Client: How can a nanobody grip a site that offers mostly small side chains and exposed backbone, bordered by acidic residues? The target is a bacterial phosphoribosyl-AMP cyclohydrolase.

Target sequence: MDEAVLQGVKFGADGLVCAVAQDWQSGRVLMVAWMNAEALAQTAATGYAHYYSRSRQKQWMKGESSGHTQKVHELRLDCDGDAVVMRIEQNGGIACHTGRESCFYKVWRDGVWQTADAVIKDEAEIYGGADRR

Starting nanobody: EVQLVESGGGLVKPGGSLRLSCAASGFTFSSYILAWFRQAPGKEREFVSAILTSGRAFYADSVKGRFTISRDNAKNSLYLQMNSLRAEDTAVYYCAARDPRSTNLQDFYWGQGTLVTVSS

Computed backbone of the complex, before any changes:
Amino acid sequence: MDEAVLQGVKFGADGLVCAVAQDWQSGRVLMVAWMNAEALAQTAATGYAHYYSRSRQKQWMKGESSGHTQKVHELRLDCDGDAVVMRIEQNGGIACHTGRESCFYKVWRDGVWQTADAVIKDEAEIYGGADRR
Amino acid sequence: EVQLVESGGGLVKPGGSLRLSCAASGFTFSSYILAWFRQAPGKEREFVSAILTSGRAFYADSVKGRFTISRDNAKNSLYLQMNSLRAEDTAVYYCAARDPRSTNLQDFYWGQGTLVTVSS
């Protein structure tokens, strides 16, 4: 019923599933992160993206501190059940802590990884000097 | 026609308590996810709490331990008990409902809101 969103999801040995956030209008991939079962259930229940941080061993709602929340319009599960894709509306248009629309701002070009996307809003404006997340 | 009507807002001193109510009609109340959101002046609407059809509840970190969501399916009513109120809890509080079968997770019905002011 409410936890039906977990059915068919194959969490890894670490209890996590890959979560891809793409812009709900453009289809651009904005970031890739991880969810445990609780984060996925809470995402489905609230309509706001929740992730699990391996380094902090803690669940978090994207943008709770900065206001740059991610409203989820659609969830999709891959055919093997081991990744979810979310069509998200990125409040403020900046998914990346670097101030860019997408965390995928480096392109393979001329034999090197090159920065290809502009900073839209710098970290100080995003976080106001507060903790980065 | 779906209707969600909030009540119970008002002025309260820091450390005080309020209980918000939401009367619902026009849908099968027991089959919907119910939630409280809030919006302070100049800020985006933010999630406060949700309660699933199973009765499982979720809370924003900022309200955990102070707020309790509950539902009474017999009365088609949603509640939010707010304790240990702080100035930052000042906002318009919205009742919301979503069919868990909906493919769009933003398909909430919304109430008109009730104002909570926490001030000395």

Consultant: It has to match both nonpolar surface and hydrogen-bonding groups. On the target, a helix ends in Ala44, Ala45 and Thr46, followed by Gly47, beside a strand spanning Lys71 to Leu75. Asp2, Glu3 and Glu38 supply negative charge. All structures and binding outcomes here are computed rather than measured. Numbering is sequential along each chain and follows no antibody scheme.

Client: The first round makes p.Thr53Glu/p.Arg56Lys in the nanobody's CDR2. What happens?

Consultant: The predicted effect is neutral. Glu53 gives up threonine's hydrogen bonding to target Asp2, while Lys56 keeps arginine's salt bridge to target Glu38 but loses the one to Glu3. Those lost contacts seem dispensable here. The starting design remains the parent, meaning the best so far.

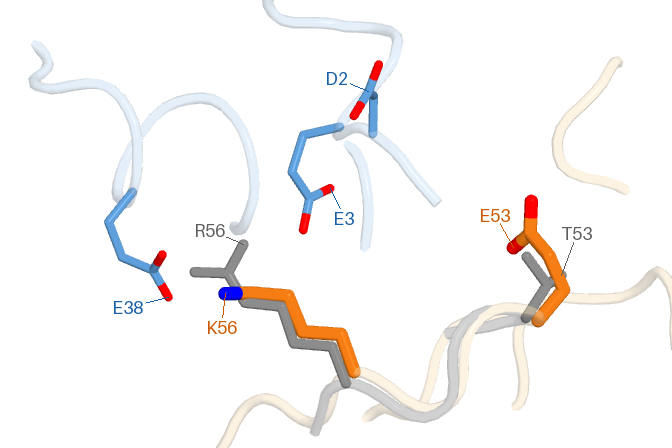
The p.Thr53Glu/p.Arg56Lys substitutions, with old side chains gray, new ones orange, and target Asp2, Glu3 and Glu38 blue. Throughout, dashed lines are the polar contacts of just the one model drawn; some don't hold up in repeat predictions, and the text doesn't count them.

Client: What about p.Ile33Val/p.Phe108Trp, in CDR1 and CDR3?

Consultant: Predicted binding is essentially unchanged, so the parent stays. Val33 grazes target Ala45 as isoleucine does, and Trp108 rests against target Thr46 like phenylalanine. The larger ring finds no new partner.

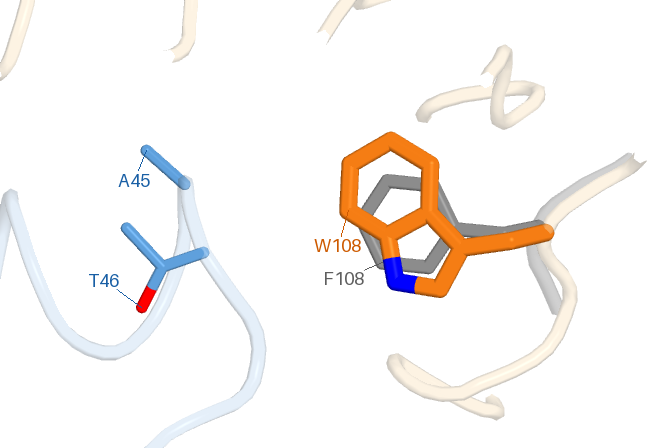
The p.Phe108Trp substitution beside target Ala45 and Thr46.

Client: And p.Pro100Lys in CDR3?

Consultant: It is neutral in the prediction and is not kept. Neither proline nor lysine holds a steady contact with the target, so the added charge apparently has nothing to pair with.

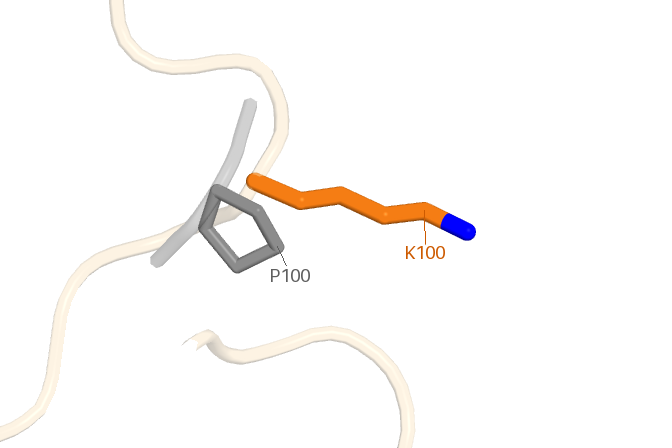
The p.Pro100Lys substitution, with no target residue near enough to draw.

Client: What does p.Ala50Val do in CDR2?

Consultant: Its predicted effect is positive, and Val50 joins the parent. Alanine makes no lasting contact, whereas valine reaches target Ala45 and Thr46. Its extra methyl groups probably fill space against the helix, outweighing the loss of binder Thr53's backbone hydrogen bond to target Asp2.

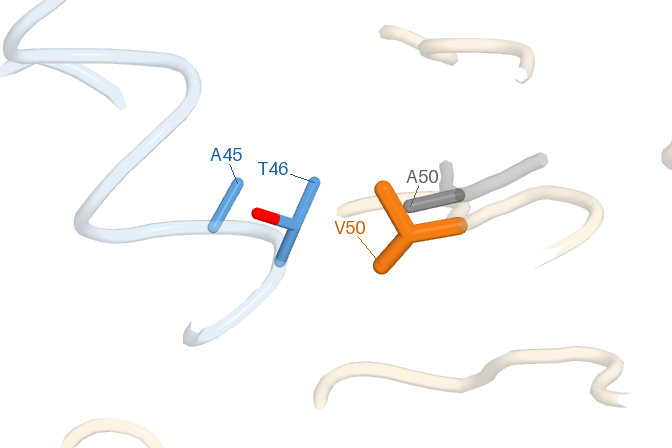
The p.Ala50Val substitution with target Ala45 and Thr46.

Client: How does p.Leu52Phe/p.Gly55Asp fare, also in CDR2?

Consultant: The predicted effect is strongly negative, and the pair is dropped. In the parent, Leu52 lies against target Asp2 and Ala45, while Gly55 has no steady partner. The variant cannot be placed reliably, so its contacts offer no explanation. Crowding by the ring, or an added acid near an acidic patch, are only possibilities.

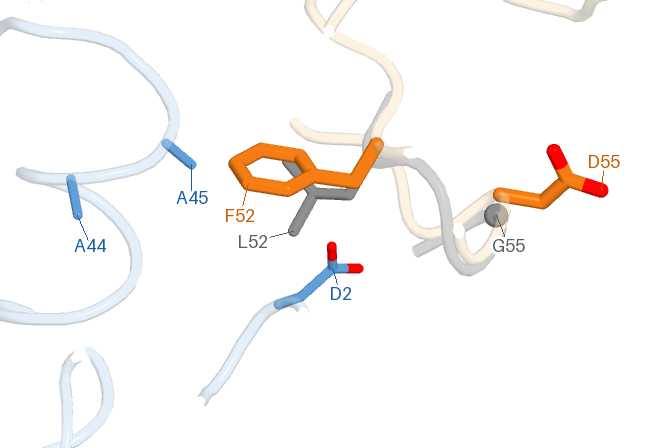
The p.Leu52Phe/p.Gly55Asp substitutions near target Asp2, Ala44 and Ala45.

Client: What comes of p.Phe108Arg in CDR3?

Consultant: This round has a positive predicted effect, so Arg108 is carried forward. Phenylalanine only brushes target Thr46 in the current parent, but arginine hydrogen-bonds to that residue's backbone. Binder Gln106 also gains packing against target Val72. Helix ends expose carbonyl oxygens, which may explain why a flexible, positively charged donor does better than either aromatic residue tried here.

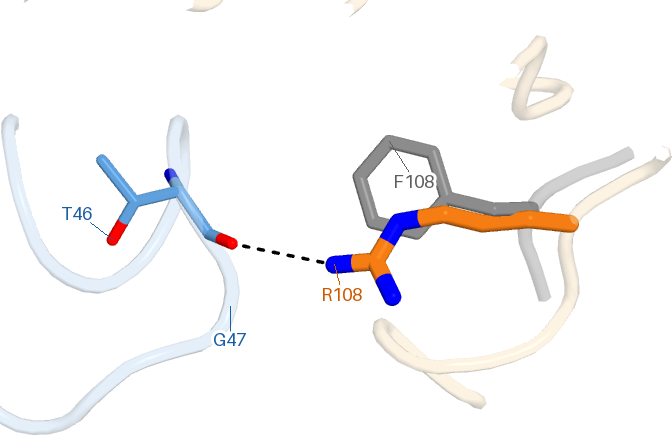
The p.Phe108Arg substitution beside target Thr46 and Gly47.

Client: And p.Phe58Leu/p.Leu105Gly, across CDR2 and CDR3?

Consultant: Strongly negative, by prediction, so the parent stands. Its Phe58 covers target Gln42 and Ala45, and its Leu105 nestles against target Ala44, Gly47 and Val72 while bonding backbone to backbone with His73. The variant has no dependable binding arrangement. Both substitutions remove nonpolar surface, but their effects cannot be separated.

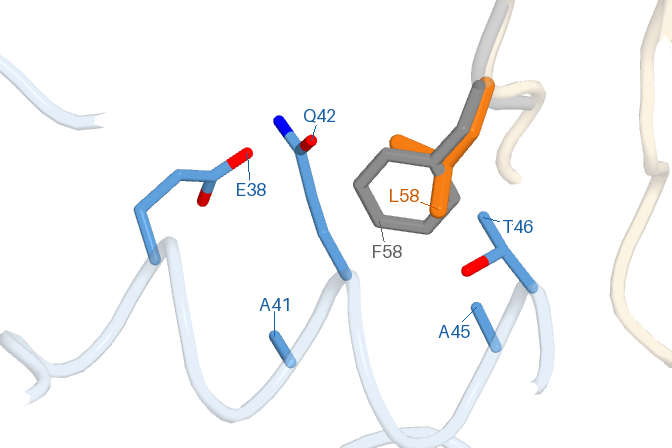
The p.Phe58Leu substitution laid onto the earlier design's pose, with target Glu38, Ala41, Gln42, Ala45 and Thr46.

Client: What about p.Ile33Trp/p.Thr53Ser, in CDR1 and CDR2?

Consultant: Together they have a positive predicted effect, and both enter the parent. Where isoleucine only skims target Ala45, Trp33 presses against Ala45 and Asp2 and hydrogen-bonds to Asp2. Ser53 also hydrogen-bonds to Asp2, which Thr53 no longer holds steadily. Elsewhere, binder Ser54 and Thr103 gain packing with target Asp2 and Glu74, respectively. Tryptophan's broad ring and NH donor plausibly suit this mixed surface, though neither substitution can be credited alone.

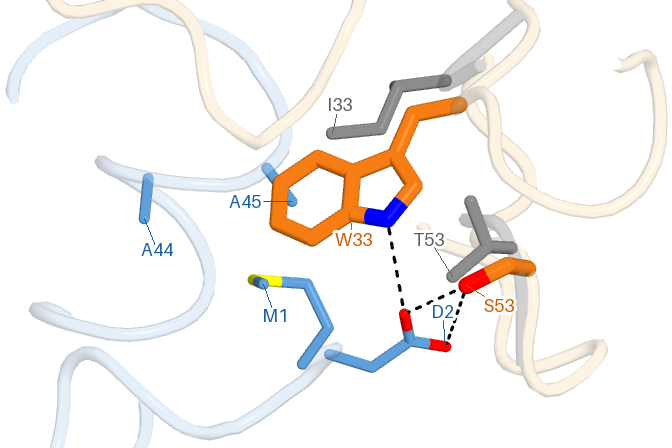
The p.Ile33Trp/p.Thr53Ser substitutions with target Met1, Asp2, Ala44 and Ala45.

Client: How does p.Phe58Arg/p.Gln106Leu turn out, in CDR2 and CDR3?

Consultant: The pair is discarded, with a strongly negative predicted effect. The parent's Gln106 hydrogen-bonds to the backbone of target Gly47 and Val72, which a leucine side chain cannot do. Arg58 puts a charge where phenylalanine meets target Gln42 and Ala45. Either could hurt, but no trustworthy model of the complex emerges to show how.

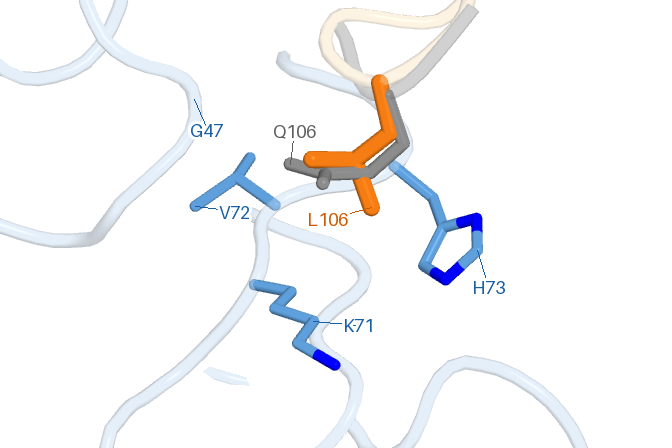
The p.Gln106Leu substitution with target Gly47, Lys71, Val72 and His73.

Client: And p.Thr103Lys/p.Gln106Ile, both in CDR3?

Consultant: Here too the predicted effect is strongly negative, and neither is kept. Ile106 still touches target Lys71 and His73, but the hydrogen bonds to Gly47 and Val72 vanish. Lys103 trades threonine's packing against target Glu74 for a glancing contact with His73, and binder Asn104 loses its hydrogen bond to that histidine. Losing the glutamine amide is a likely contributor, though this round does not isolate it.

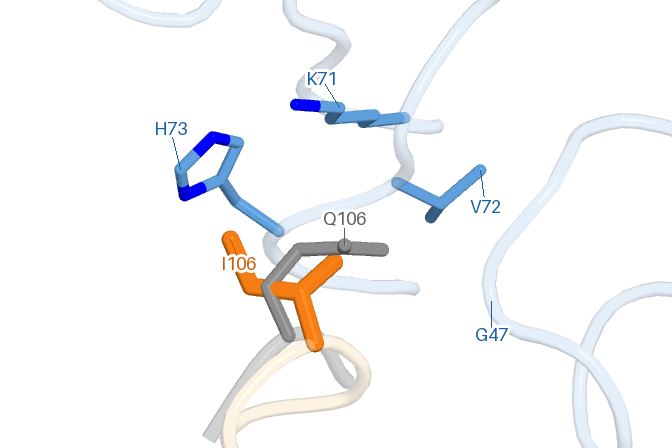
The p.Gln106Ile substitution beside target Gly47, Lys71, Val72 and His73.

Client: What does p.Leu105Thr do alone in that loop?

Consultant: It has a large negative effect on predicted binding, so leucine stays. Leu105 spans the target's helix end and strand, touching Ala44, Gly47, Val72 and Leu75. Threonine hydrogen-bonds to the Val72 backbone but loses that packing and the backbone pairing with His73. A new polar bond seems a poor exchange for the nonpolar fit.

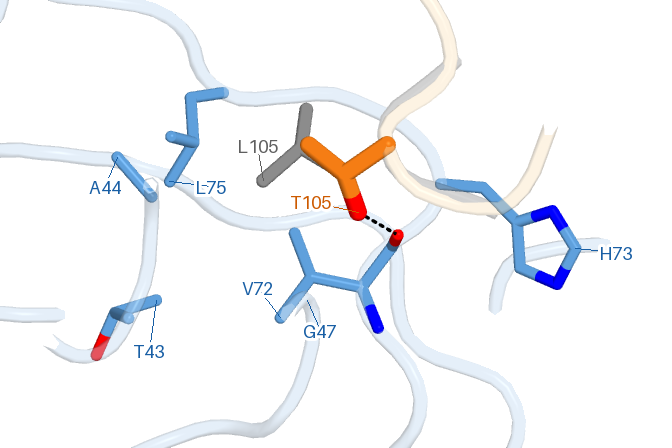
The p.Leu105Thr substitution among target Ala44, Gly47, Val72, His73 and Leu75.

Client: What about its neighbour, with p.Gln106Asn?

Consultant: The predicted effect is negative, and the parent is unchanged. Asparagine keeps the hydrogen bonds to target Gly47 and Val72, but its packing shifts from Lys71, Val72 and His73 to Gly47 and Lys71. Binder Leu105 also loses contact with target Ala44 and its backbone bond to His73. The shorter amide may reach its partners only by pulling the loop out of place.

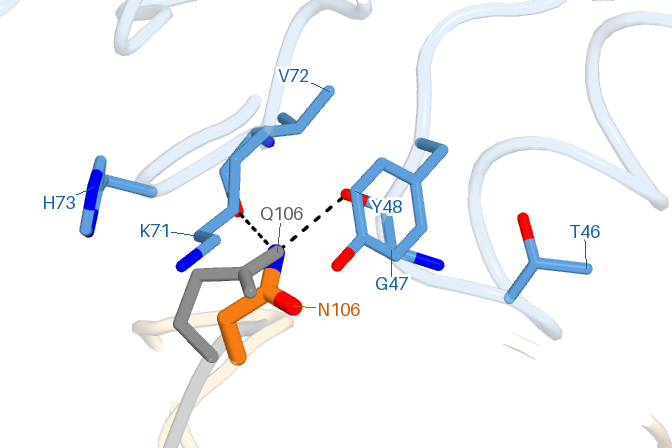
The p.Gln106Asn substitution with target Gly47, Lys71, Val72 and His73.

Client: And p.Leu105Gln?

Consultant: That is strongly negative in the prediction, and it is not adopted. Glutamine preserves the backbone bond to target His73, yet of leucine's packing partners only Val72 remains. Taken with the threonine result, this suggests that the position needs a nonpolar side chain even when the backbone pairing survives.

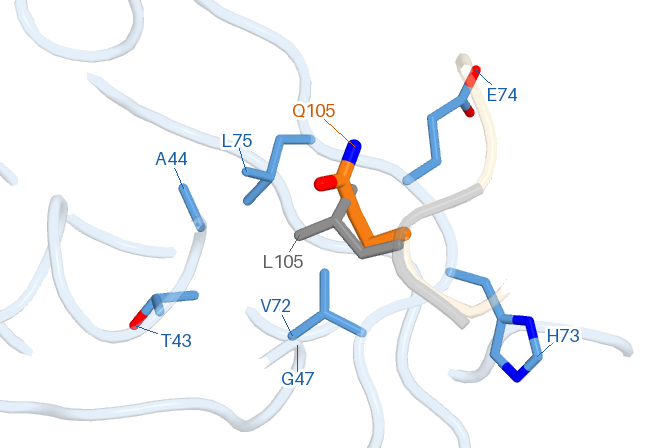
The p.Leu105Gln substitution among target Ala44, Gly47, Val72, His73 and Leu75.

Client: How does p.Arg98Ser fare, earlier in CDR3?

Consultant: A negative effect is predicted, so Arg98 remains. Arginine hydrogen-bonds to the backbone of target Ala44 and Ala45, whereas serine makes no stable contact, probably being too short to reach the helix end. Binder Trp33 picks up packing with target Ala44, but binder Leu52 loses its contact with Ala45.

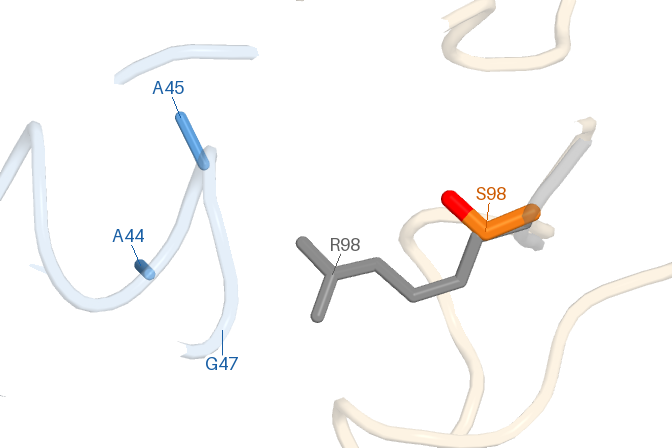
The p.Arg98Ser substitution near target Ala44, Ala45 and Gly47.

Client: What comes of p.Asn104Ser/p.Gln106Trp in CDR3?

Consultant: Their predicted effect is strongly negative, and both are set aside. Ser104 loses asparagine's hydrogen bond and packing with target His73. Trp106 lies against target Gly47, Tyr48 and Lys71 and bonds to the Val72 backbone, but lacks glutamine's bond to Gly47. Binder Leu105 also loses its backbone pairing with His73. The bulky ring may displace the loop, although Ser104 could share the blame.

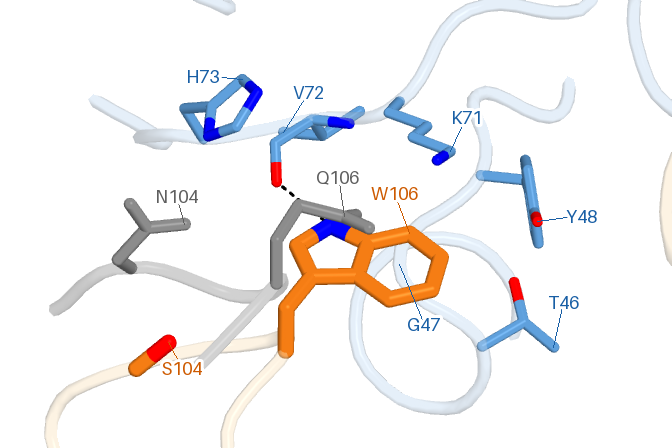
The p.Asn104Ser/p.Gln106Trp substitutions with target Gly47, Tyr48, Lys71, Val72 and His73.

Client: Which design is best overall?

Consultant: The one carrying p.Ile33Trp/p.Ala50Val/p.Thr53Ser/p.Phe108Arg. Its predicted binding is far better than the starting design's, and its interface is modelled with confidence.

Final nanobody: EVQLVESGGGLVKPGGSLRLSCAASGFTFSSYWLAWFRQAPGKEREFVSVILSSGRAFYADSVKGRFTISRDNAKNSLYLQMNSLRAEDTAVYYCAARDPRSTNLQDRYWGQGTLVTVSS

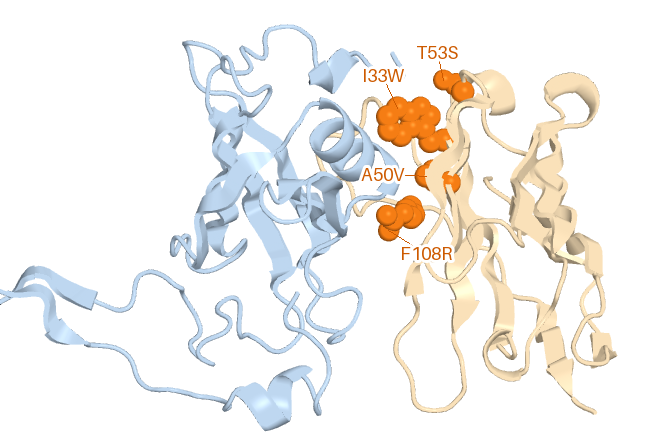
The whole final complex, with the target pale blue, the binder pale orange and side chains that differ from the start as orange spheres.

Client: So what does this target want from a binder?

Consultant: Where the target's helix meets its strand, the predictions favor a nonpolar leucine at binder position 105 and glutamine's long amide at 106. At the helix end, they favor long donors that reach the backbone, Arg98 and Arg108, with compact, nonpolar Val50 against the helix. Around target Asp2, they favor Trp33 and Ser53 together, combining packing with hydrogen bonds. Binder Leu52, Phe58 and Asn104 also line the interface and seem worth keeping, though the evidence comes only from paired substitutions.

The predictions disfavor polar replacements at 105 and shorter side chains at 98 or 106. Nonpolar or bulky residues at 106 also look risky, though each comes with a second substitution. A lysine at 100 or a larger ring at 108 brings no evident gain in predicted binding.